Nanobody designs against a Paenibacillus S-adenosylmethionine decarboxylase proenzyme

A phenylalanine, next to an aspartate on a helix, marked the site on this S-adenosylmethionine decarboxylase proenzyme from an unclassified Paenibacillus. All structures and binding effects here were computed, and none was tested experimentally.

Target sequence: MQYSTFGRHTVVDVWGVDSSFLDNVDFLQLIMVNAAEKSSATVLSVIHKKFIPSGCSILVLLSESHLSIHTYPEEDFAAIDCYTCGKRVDPKIAIDYLVDILKPQKMYTKTLVRGSNEIVVLD

Starting nanobody: QVQLQESGGGLVQPGGSLRLSCAASGSIFSRSTLGWYRQDPGKGRELVALISTDRKTYYAGSVKGRFTISRDNAKNTVYLEMSSLKPEDTAVYYCNALHISESGIANQFWGQGTQVTVSS

Computed backbone of the complex, before any changes:
């Protein structure tokens, strides 16, 4: 049974990503918007902060909740998460789109089911 | 608001060169991230090259070293110079623009596409 508060929250750590991708805000914003649209989510707004000397955070507000990335170019690393309410939009679709473009050497991922009796971890 | 028109596609032999052009309408061109995508039949669109408002570039690994993206803000035009073309570069090429407003609203625009065919 799916509750009206049901949501899926996919988190992913990507390692060994080309650092020039991770320091390119315009590139990241474009692929984040495309990832959300690929998942059939609706993009409401995009905000970012570029850090000194490198790295950025991008938050994409969705009608269905959010997609975000936080990059550490000096470590070839980014932390990405996508949380969507309901069953229509699957956050894994957005994440898989980003991973396919970023081409990490390694990744670690978990999906959480939220909004029921307990938070359930899916592998 | 924004219209994108590609040109310069066609038939070319392996090892040949083409220059794709994409003319944009509207004053937001200089504030947009511009890109070229390509699509084989039955596949999704692949990001080929991107150029930011400050002229930083991205290239897909399959085209790096052979393709060059550039922009001319005075002419509202983005270019893709393609050299050392291979049969696997055969695709419909799409021009793309992404503008994110000061309030964070994302507007994405696509051209109609231009066919590039690499064959003998």
């Amino acid at each position: 049974m799916q509750y009206s508060t049901f949501g899926r929250h996919t988190v992913v750590d990507v390692w060994g990503v080309d650092s020039s991708f991770l320091d390119n805000v315009d590139f990241l914003q474009l692929i984040m918007v495309n990832a959300a649209e690929k998942s059939s989510a609706t993009v409401l707004s995009v905000i970012h902060k570029k850090f000194i000397p490198s790295g950025c955070s991008i938050l994409v507000l969705l009608s269905e909740s959010h997609l975000s990335i936080h990059t550490y170019p000096e470590e070839d690393f980014a932390a990405i998460d996508c949380y969507t309410c309901g069953k229509r939009v699957d956050p894994k679709i957005a994440i898989d789109y980003l991973v396919d473009i970023l081409k990490p050497q390694k990744m670690y991922t978990k999906t959480l089911v939220r909004g029921s009796n307990e938070i359930v971890v899916l592998d | 608001q924004v219209q994108l028109q590609e040109s310069g596609g066609g038939l070319v032999q392996p090892g040949g060169s083409l220059r794709l052009s994409c003319a944009a309408s509207g004053s937001i061109f200089s504030r947009s991230t511009l890109g070229w995508y390509r699509q084989d039949p039955g596949k999704g669109r692949e990001l080929v090259a991107l150029i930011s408002t400050d002229r930083k570039t991205y290239y897909a690994g399959s085209v790096k070293g052979r393709f060059t993206i550039s922009r001319d803000n005075a002419k509202n035009t983005v270019y893709l110079e393609m050299s050392s073309l291979k049969p696997e570069d055969t695709a419909v090429y799409y021009c793309n623009a992404l503008h994110i407003s000061e309030s964070g609203i994302a507007n994405q625009f696509w051209g109609q596409g231009t066919q590039v065919t690499v064959s003998s």

Numbering runs sequentially along each chain, without an antibody scheme. At the start, the nanobody's CDR2 covered target F21, D26 and F27, while CDR3 reached target Q29, L30, N34, E37 and V46. Each design mutated the running best, initially this starting nanobody.

The first design made S52→N in CDR2, where serine rested against target D26. It was predicted to bind about as strongly as the start and was not kept. Asparagine hydrogen-bonded to D26, but binder T53 lost its backbone bond to that residue, possibly an even trade.

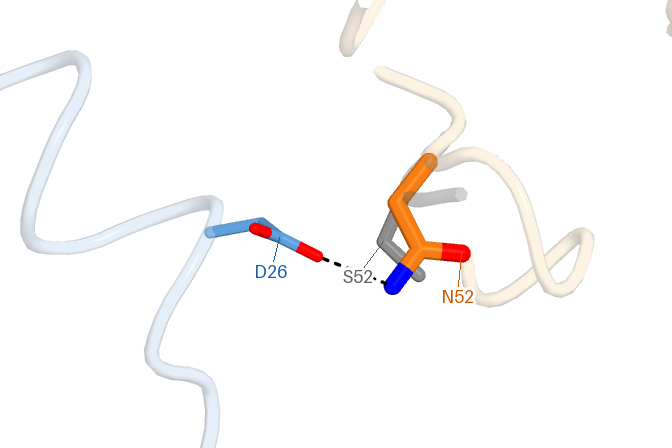
S52→N beside target D26, with the old side chain gray, the new one orange and target residues blue. In every panel, a dashed line is a polar contact in that particular model; the text goes by what most predictions agree on, which may be fewer bonds.

T53→K changed the CDR2 residue whose backbone bonded to target D26. With lysine, predicted binding held steady, and the start remained the running best. A salt bridge to D26 formed, perhaps offset by the loss of binder T33's hydrogen bond there.

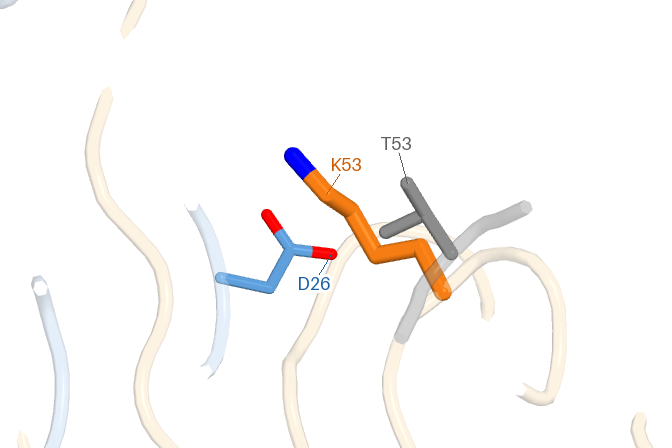
T53→K beside target D26.

Y58→L in CDR2 came with I105→R in CDR3. Tyrosine had lain against target F21 and F27, and isoleucine had grazed target L44. The pair seemed inconsequential for predicted binding and was dropped. Leucine still covered both phenylalanines, suggesting that another hydrophobic side chain could serve, while arginine remained peripheral.

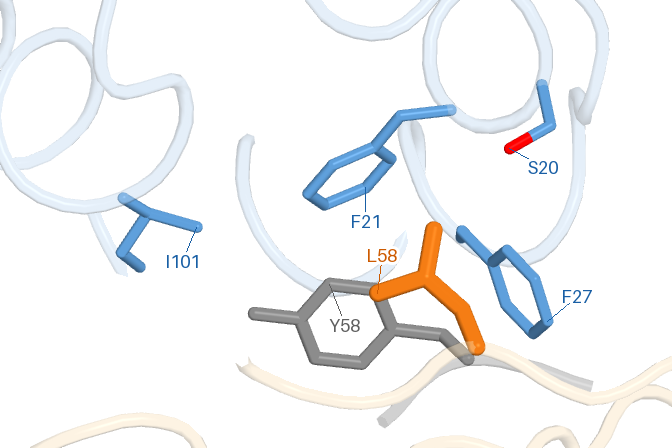
Y58→L with target F21, F27 and I101.

L50→H and G104→M replaced a CDR2 leucine touching target F27 and L30 and a CDR3 glycine bonded backbone to backbone with target V46. Together they greatly impaired predicted binding and were dropped. No reliable pose emerged. Polar histidine may have suited the hydrophobic patch poorly, but neither mutation was isolated.

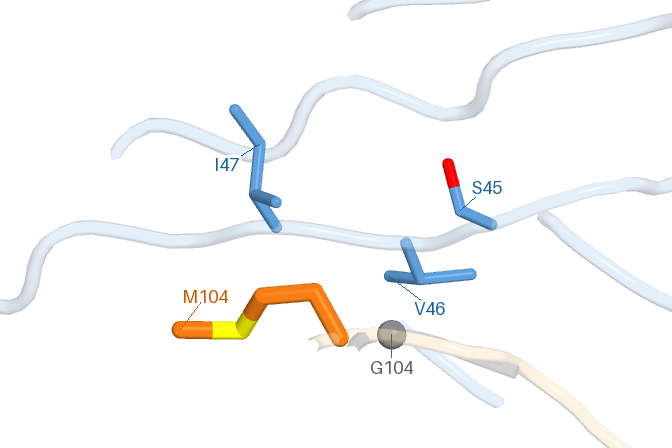
G104→M with target S45, V46 and I47.

K56→N and L98→F changed a CDR2 lysine near the like charge of target K50 and a CDR3 leucine touching target L30. Per the model, the pair probably boosted affinity, and it became the running best. Phenylalanine spanned target Q29, L30 and V33, while asparagine brushed target N24. Broader packing, relieved repulsion or both could have outweighed the loss of binder T33's and T53's bonds to D26.

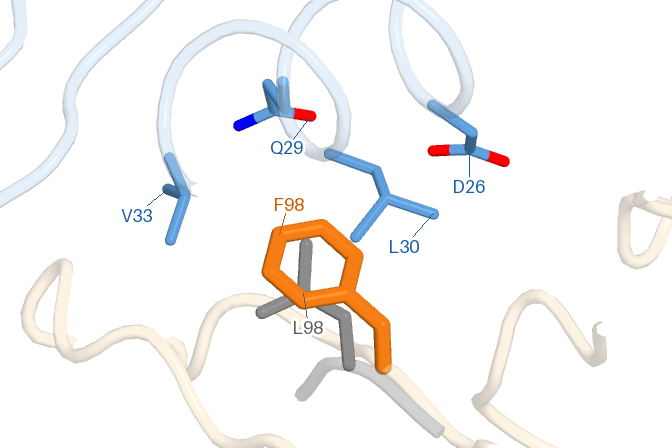
L98→F with target D26, Q29, L30 and V33.

T53→K was tried on this background, where threonine only skimmed target D26. The design outperformed the running best in predicted binding and replaced it. Lysine also only skimmed D26, so the contacts did not explain the gain, although a positive charge near aspartate was chemically reasonable.

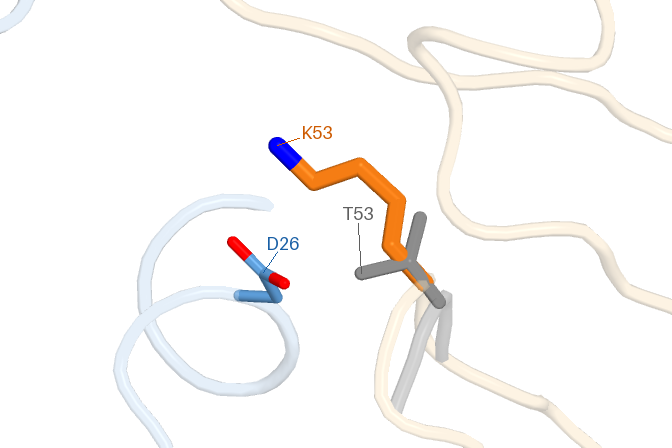
T53→K near target D26.

I105→V shortened the CDR3 residue grazing target L44. This design was expected to bind about as strongly as the running best and was not kept. Valine made no lasting contact, and binder Q108 lost its bond to target E37, suggesting that neither interaction mattered much.

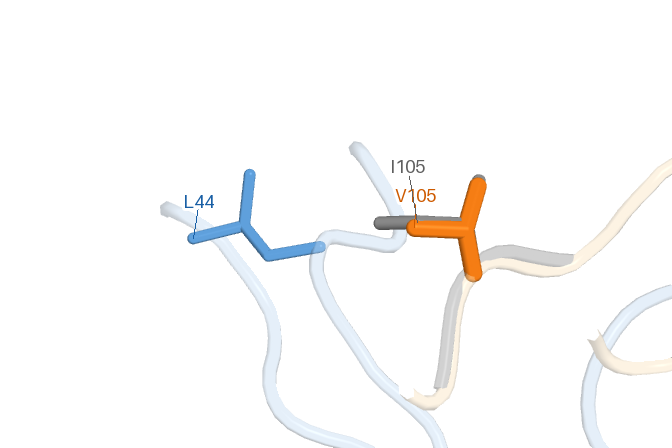
I105→V beside target L44.

T33→R replaced a CDR1 threonine lightly touching target D26 and L30. With arginine, predicted binding weakened sharply, and threonine stayed. The model found no convincing pose. The long side chain may have lacked room against the helix, despite the nearby acid.

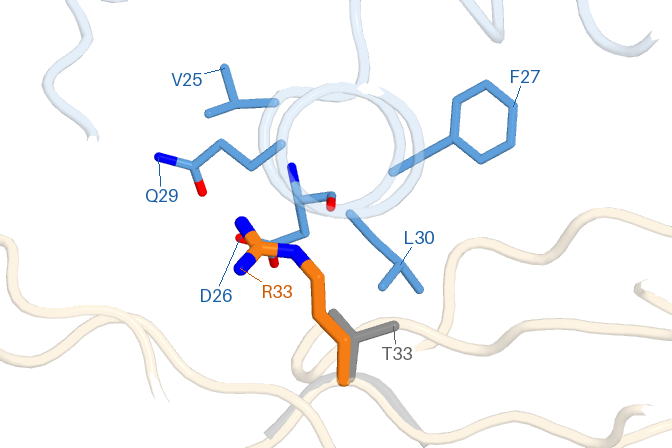
T33→R laid onto the earlier pose, with target D26, F27, Q29 and L30.

Y58→N and I100→H altered a tyrosine against target F21, F27 and I101 and a CDR3 isoleucine against target Q29 and V46. The pair appeared highly unfavorable to predicted binding and was dropped. The nanobody shifted, with asparagine meeting target Y97 and histidine meeting target P104 and M107. Making both packing residues more polar probably undermined the original pose, though their shares were unknown.

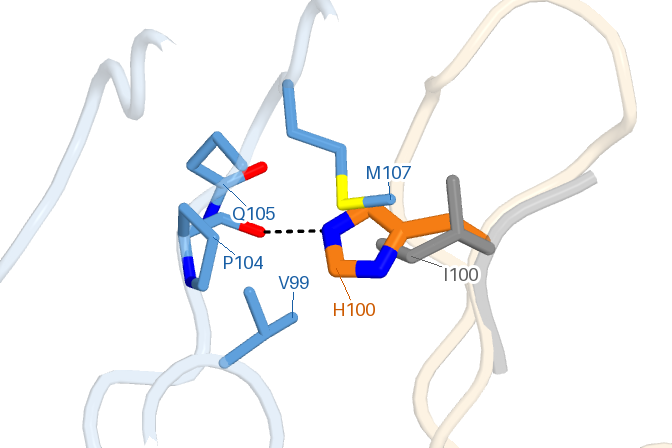
I100→H with target V99, P104, Q105 and M107, the old binder laid onto the new pose.

T33→H came with Q108→S. Threonine had brushed target D26 and L30, and the CDR3 glutamine had hydrogen-bonded to target N34 and E37. Introduced together, they severely impaired predicted binding, left no dependable pose and were dropped. Histidine might have crowded the helix, or serine might have fallen short of glutamine's partners.

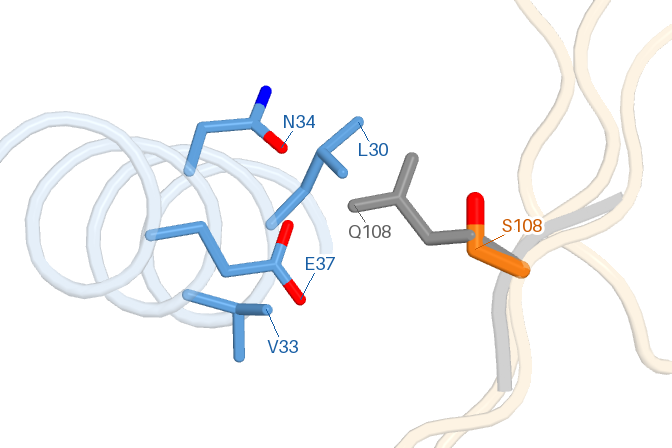
Q108→S laid onto the earlier pose, with target L30, V33, N34 and E37.

S52→G and I105→L changed residues in light contact with target D26 and L44, respectively. Per the model, they probably left affinity about the same, and they were not kept. Glycine lost steady contact, leucine still grazed L44, and binder K53 gained a salt bridge to D26. Neither original side chain appeared essential.

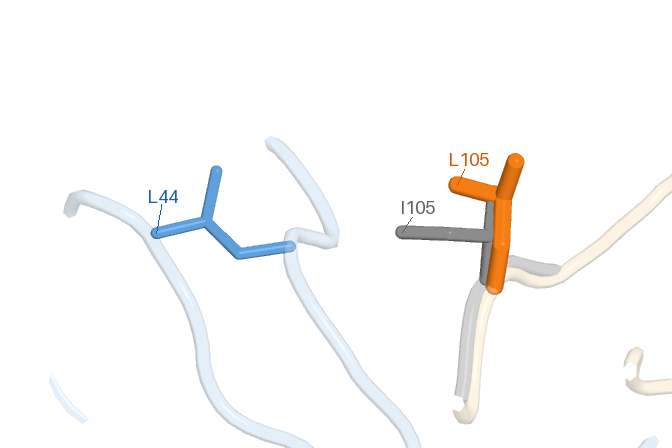
I105→L beside target L44.

F98→N replaced the ring spanning target Q29, L30 and V33. In predicted binding it fell far below the running best, so phenylalanine stayed. Asparagine reached only L30, suggesting that a small polar group could not cover this largely hydrophobic surface.

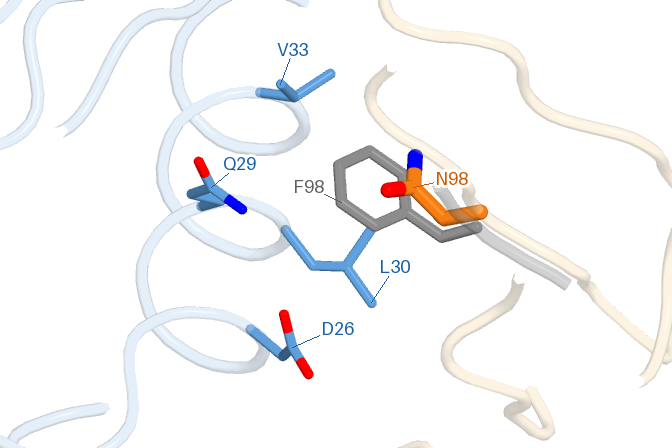
F98→N with target D26, Q29, L30 and V33.

S52→N was evaluated again, with serine now just brushing target D26. This design was predicted to bind more strongly and became the running best. Asparagine hydrogen-bonded to target N24 and D26 and leaned on F27. Binder K53 formed a salt bridge with D26, and binder T33 and N56 settled against F27. This wider network, absent on the first attempt, probably depended on the intervening mutations.

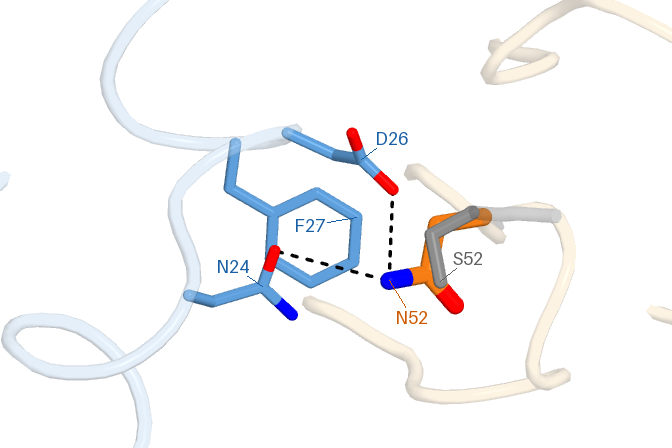
S52→N with target N24, D26 and F27.

T33→D changed a threonine now nestled against target F27 and L30. With aspartate, predicted binding weakened, and the mutation was dropped. The new acid sat near target D26, and binder K53 lost its salt bridge. Repulsion and lost hydrophobic contact were the likely costs.

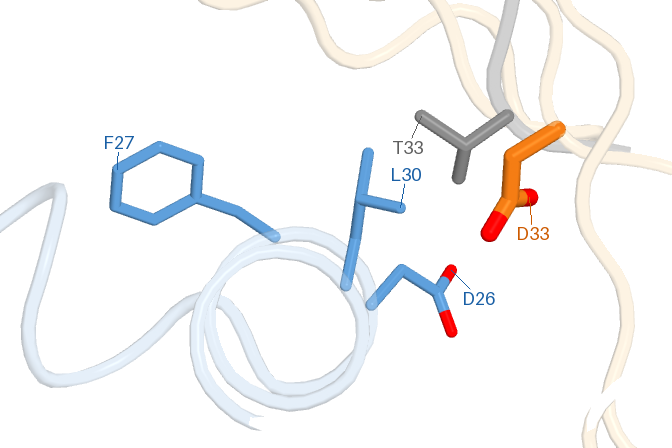
T33→D with target D26, F27 and L30.

F98→Y added a hydroxyl to the ring covering target Q29, L30 and V33. It seemed strongly unfavorable to predicted binding and was not kept. The pose changed, placing tyrosine against target K103 and P104. The original site presumably could not accommodate the hydroxyl's polarity or extra length.

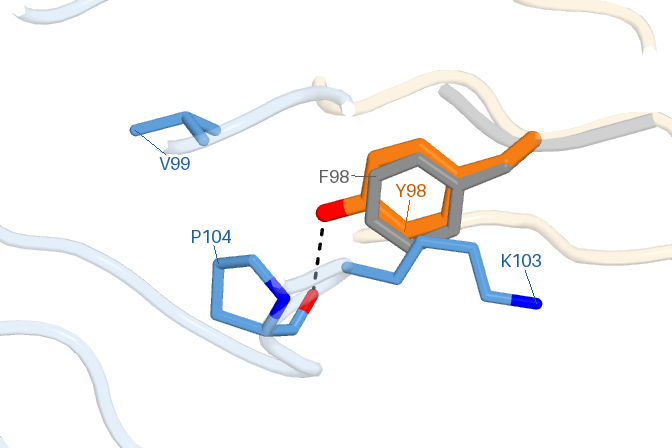
F98→Y with target V99, K103 and P104, the old binder laid onto the new pose.

G104→Y enlarged the glycine bonded to the backbone of target V46. It had little effect on predicted binding, and glycine stayed. The bond survived and the ring touched target I47, suggesting that the backbone did the work here. This tolerance for bulk made L50→H the likelier culprit in the earlier pairing with G104→M.

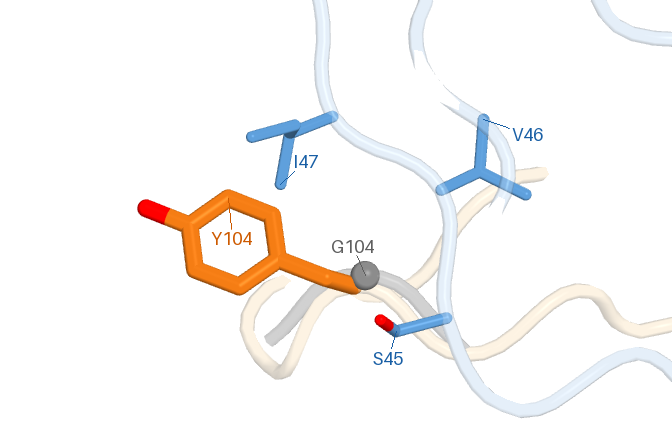
G104→Y with target S45, V46 and I47.

K53→I and I100→Q replaced the lysine paired with target D26 and the isoleucine against target Q29 and V46. Per the model, they probably lowered affinity greatly, and both were dropped. No pose could be trusted. Losing the salt bridge, the hydrophobic packing or both might have been responsible.

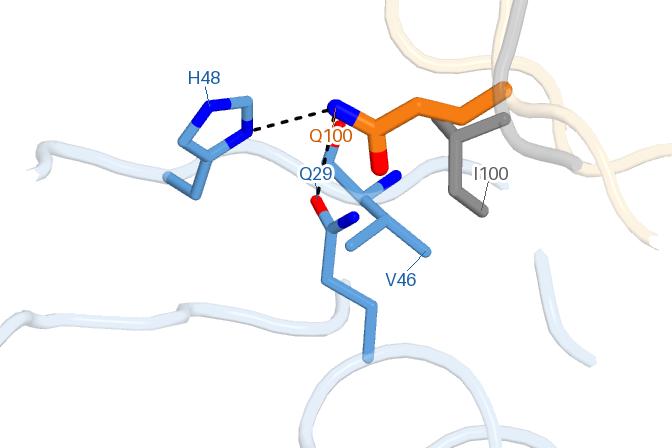
I100→Q with target Q29, V46 and H48.

N96→V changed a CDR3 asparagine at the fringe of target L30. It underperformed the running best in predicted binding and was not kept. Valine made no steady contact, and binder T33 and N52 slipped off target F27, although binder L47 gained contact there. The effect was probably indirect, through the seating of the loops.

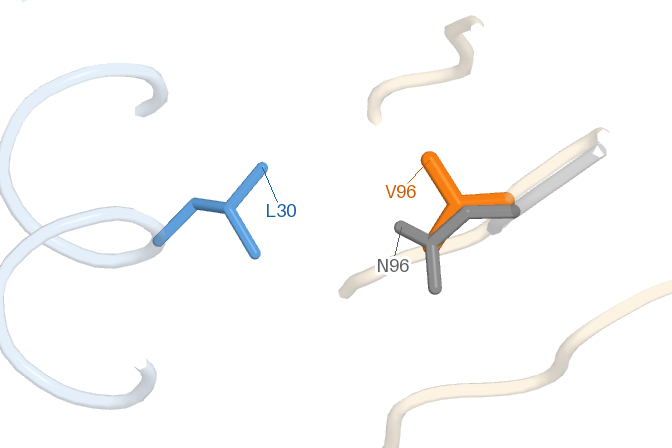
N96→V beside target L30.

The best design carried S52→N, T53→K, K56→N and L98→F. It had a confidently modeled interface and was predicted to bind far better than the start.

Final nanobody: QVQLQESGGGLVQPGGSLRLSCAASGSIFSRSTLGWYRQDPGKGRELVALINKDRNTYYAGSVKGRFTISRDNAKNTVYLEMSSLKPEDTAVYYCNAFHISESGIANQFWGQGTQVTVSS

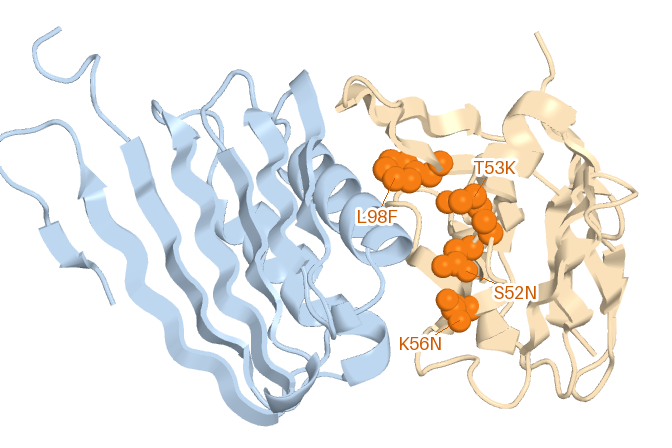
The final complex, target pale blue and binder pale orange, with side chains that differ from the start as orange spheres.

The predictions favored a binder that covered the target's hydrophobic helix face and met its polar rim. The clearest preference was phenylalanine at binder position 98, over target Q29, L30 and V33, where asparagine and tyrosine both fared far worse. Hydrophobic binder residues 50 and 58 covered target F27, with 58 also reaching F21, and binder I100 met target V46. Polar replacements at these three positions were disfavored, though tested only in pairs.

Around target N24 and D26, the predictions favored binder N52 and K53, but only after N56 and F98 were in place. Binder position 33 did best as small, neutral threonine, and position 96 as asparagine. Binder Y37 and Q108 supplied hydrogen bonds to target N34, and position 104 a backbone bond to V46, while the side chains at 104 and 105 appeared to have latitude. The modeled results argued against bulk or negative charge at binder position 33 and against polar groups over the hydrophobic center.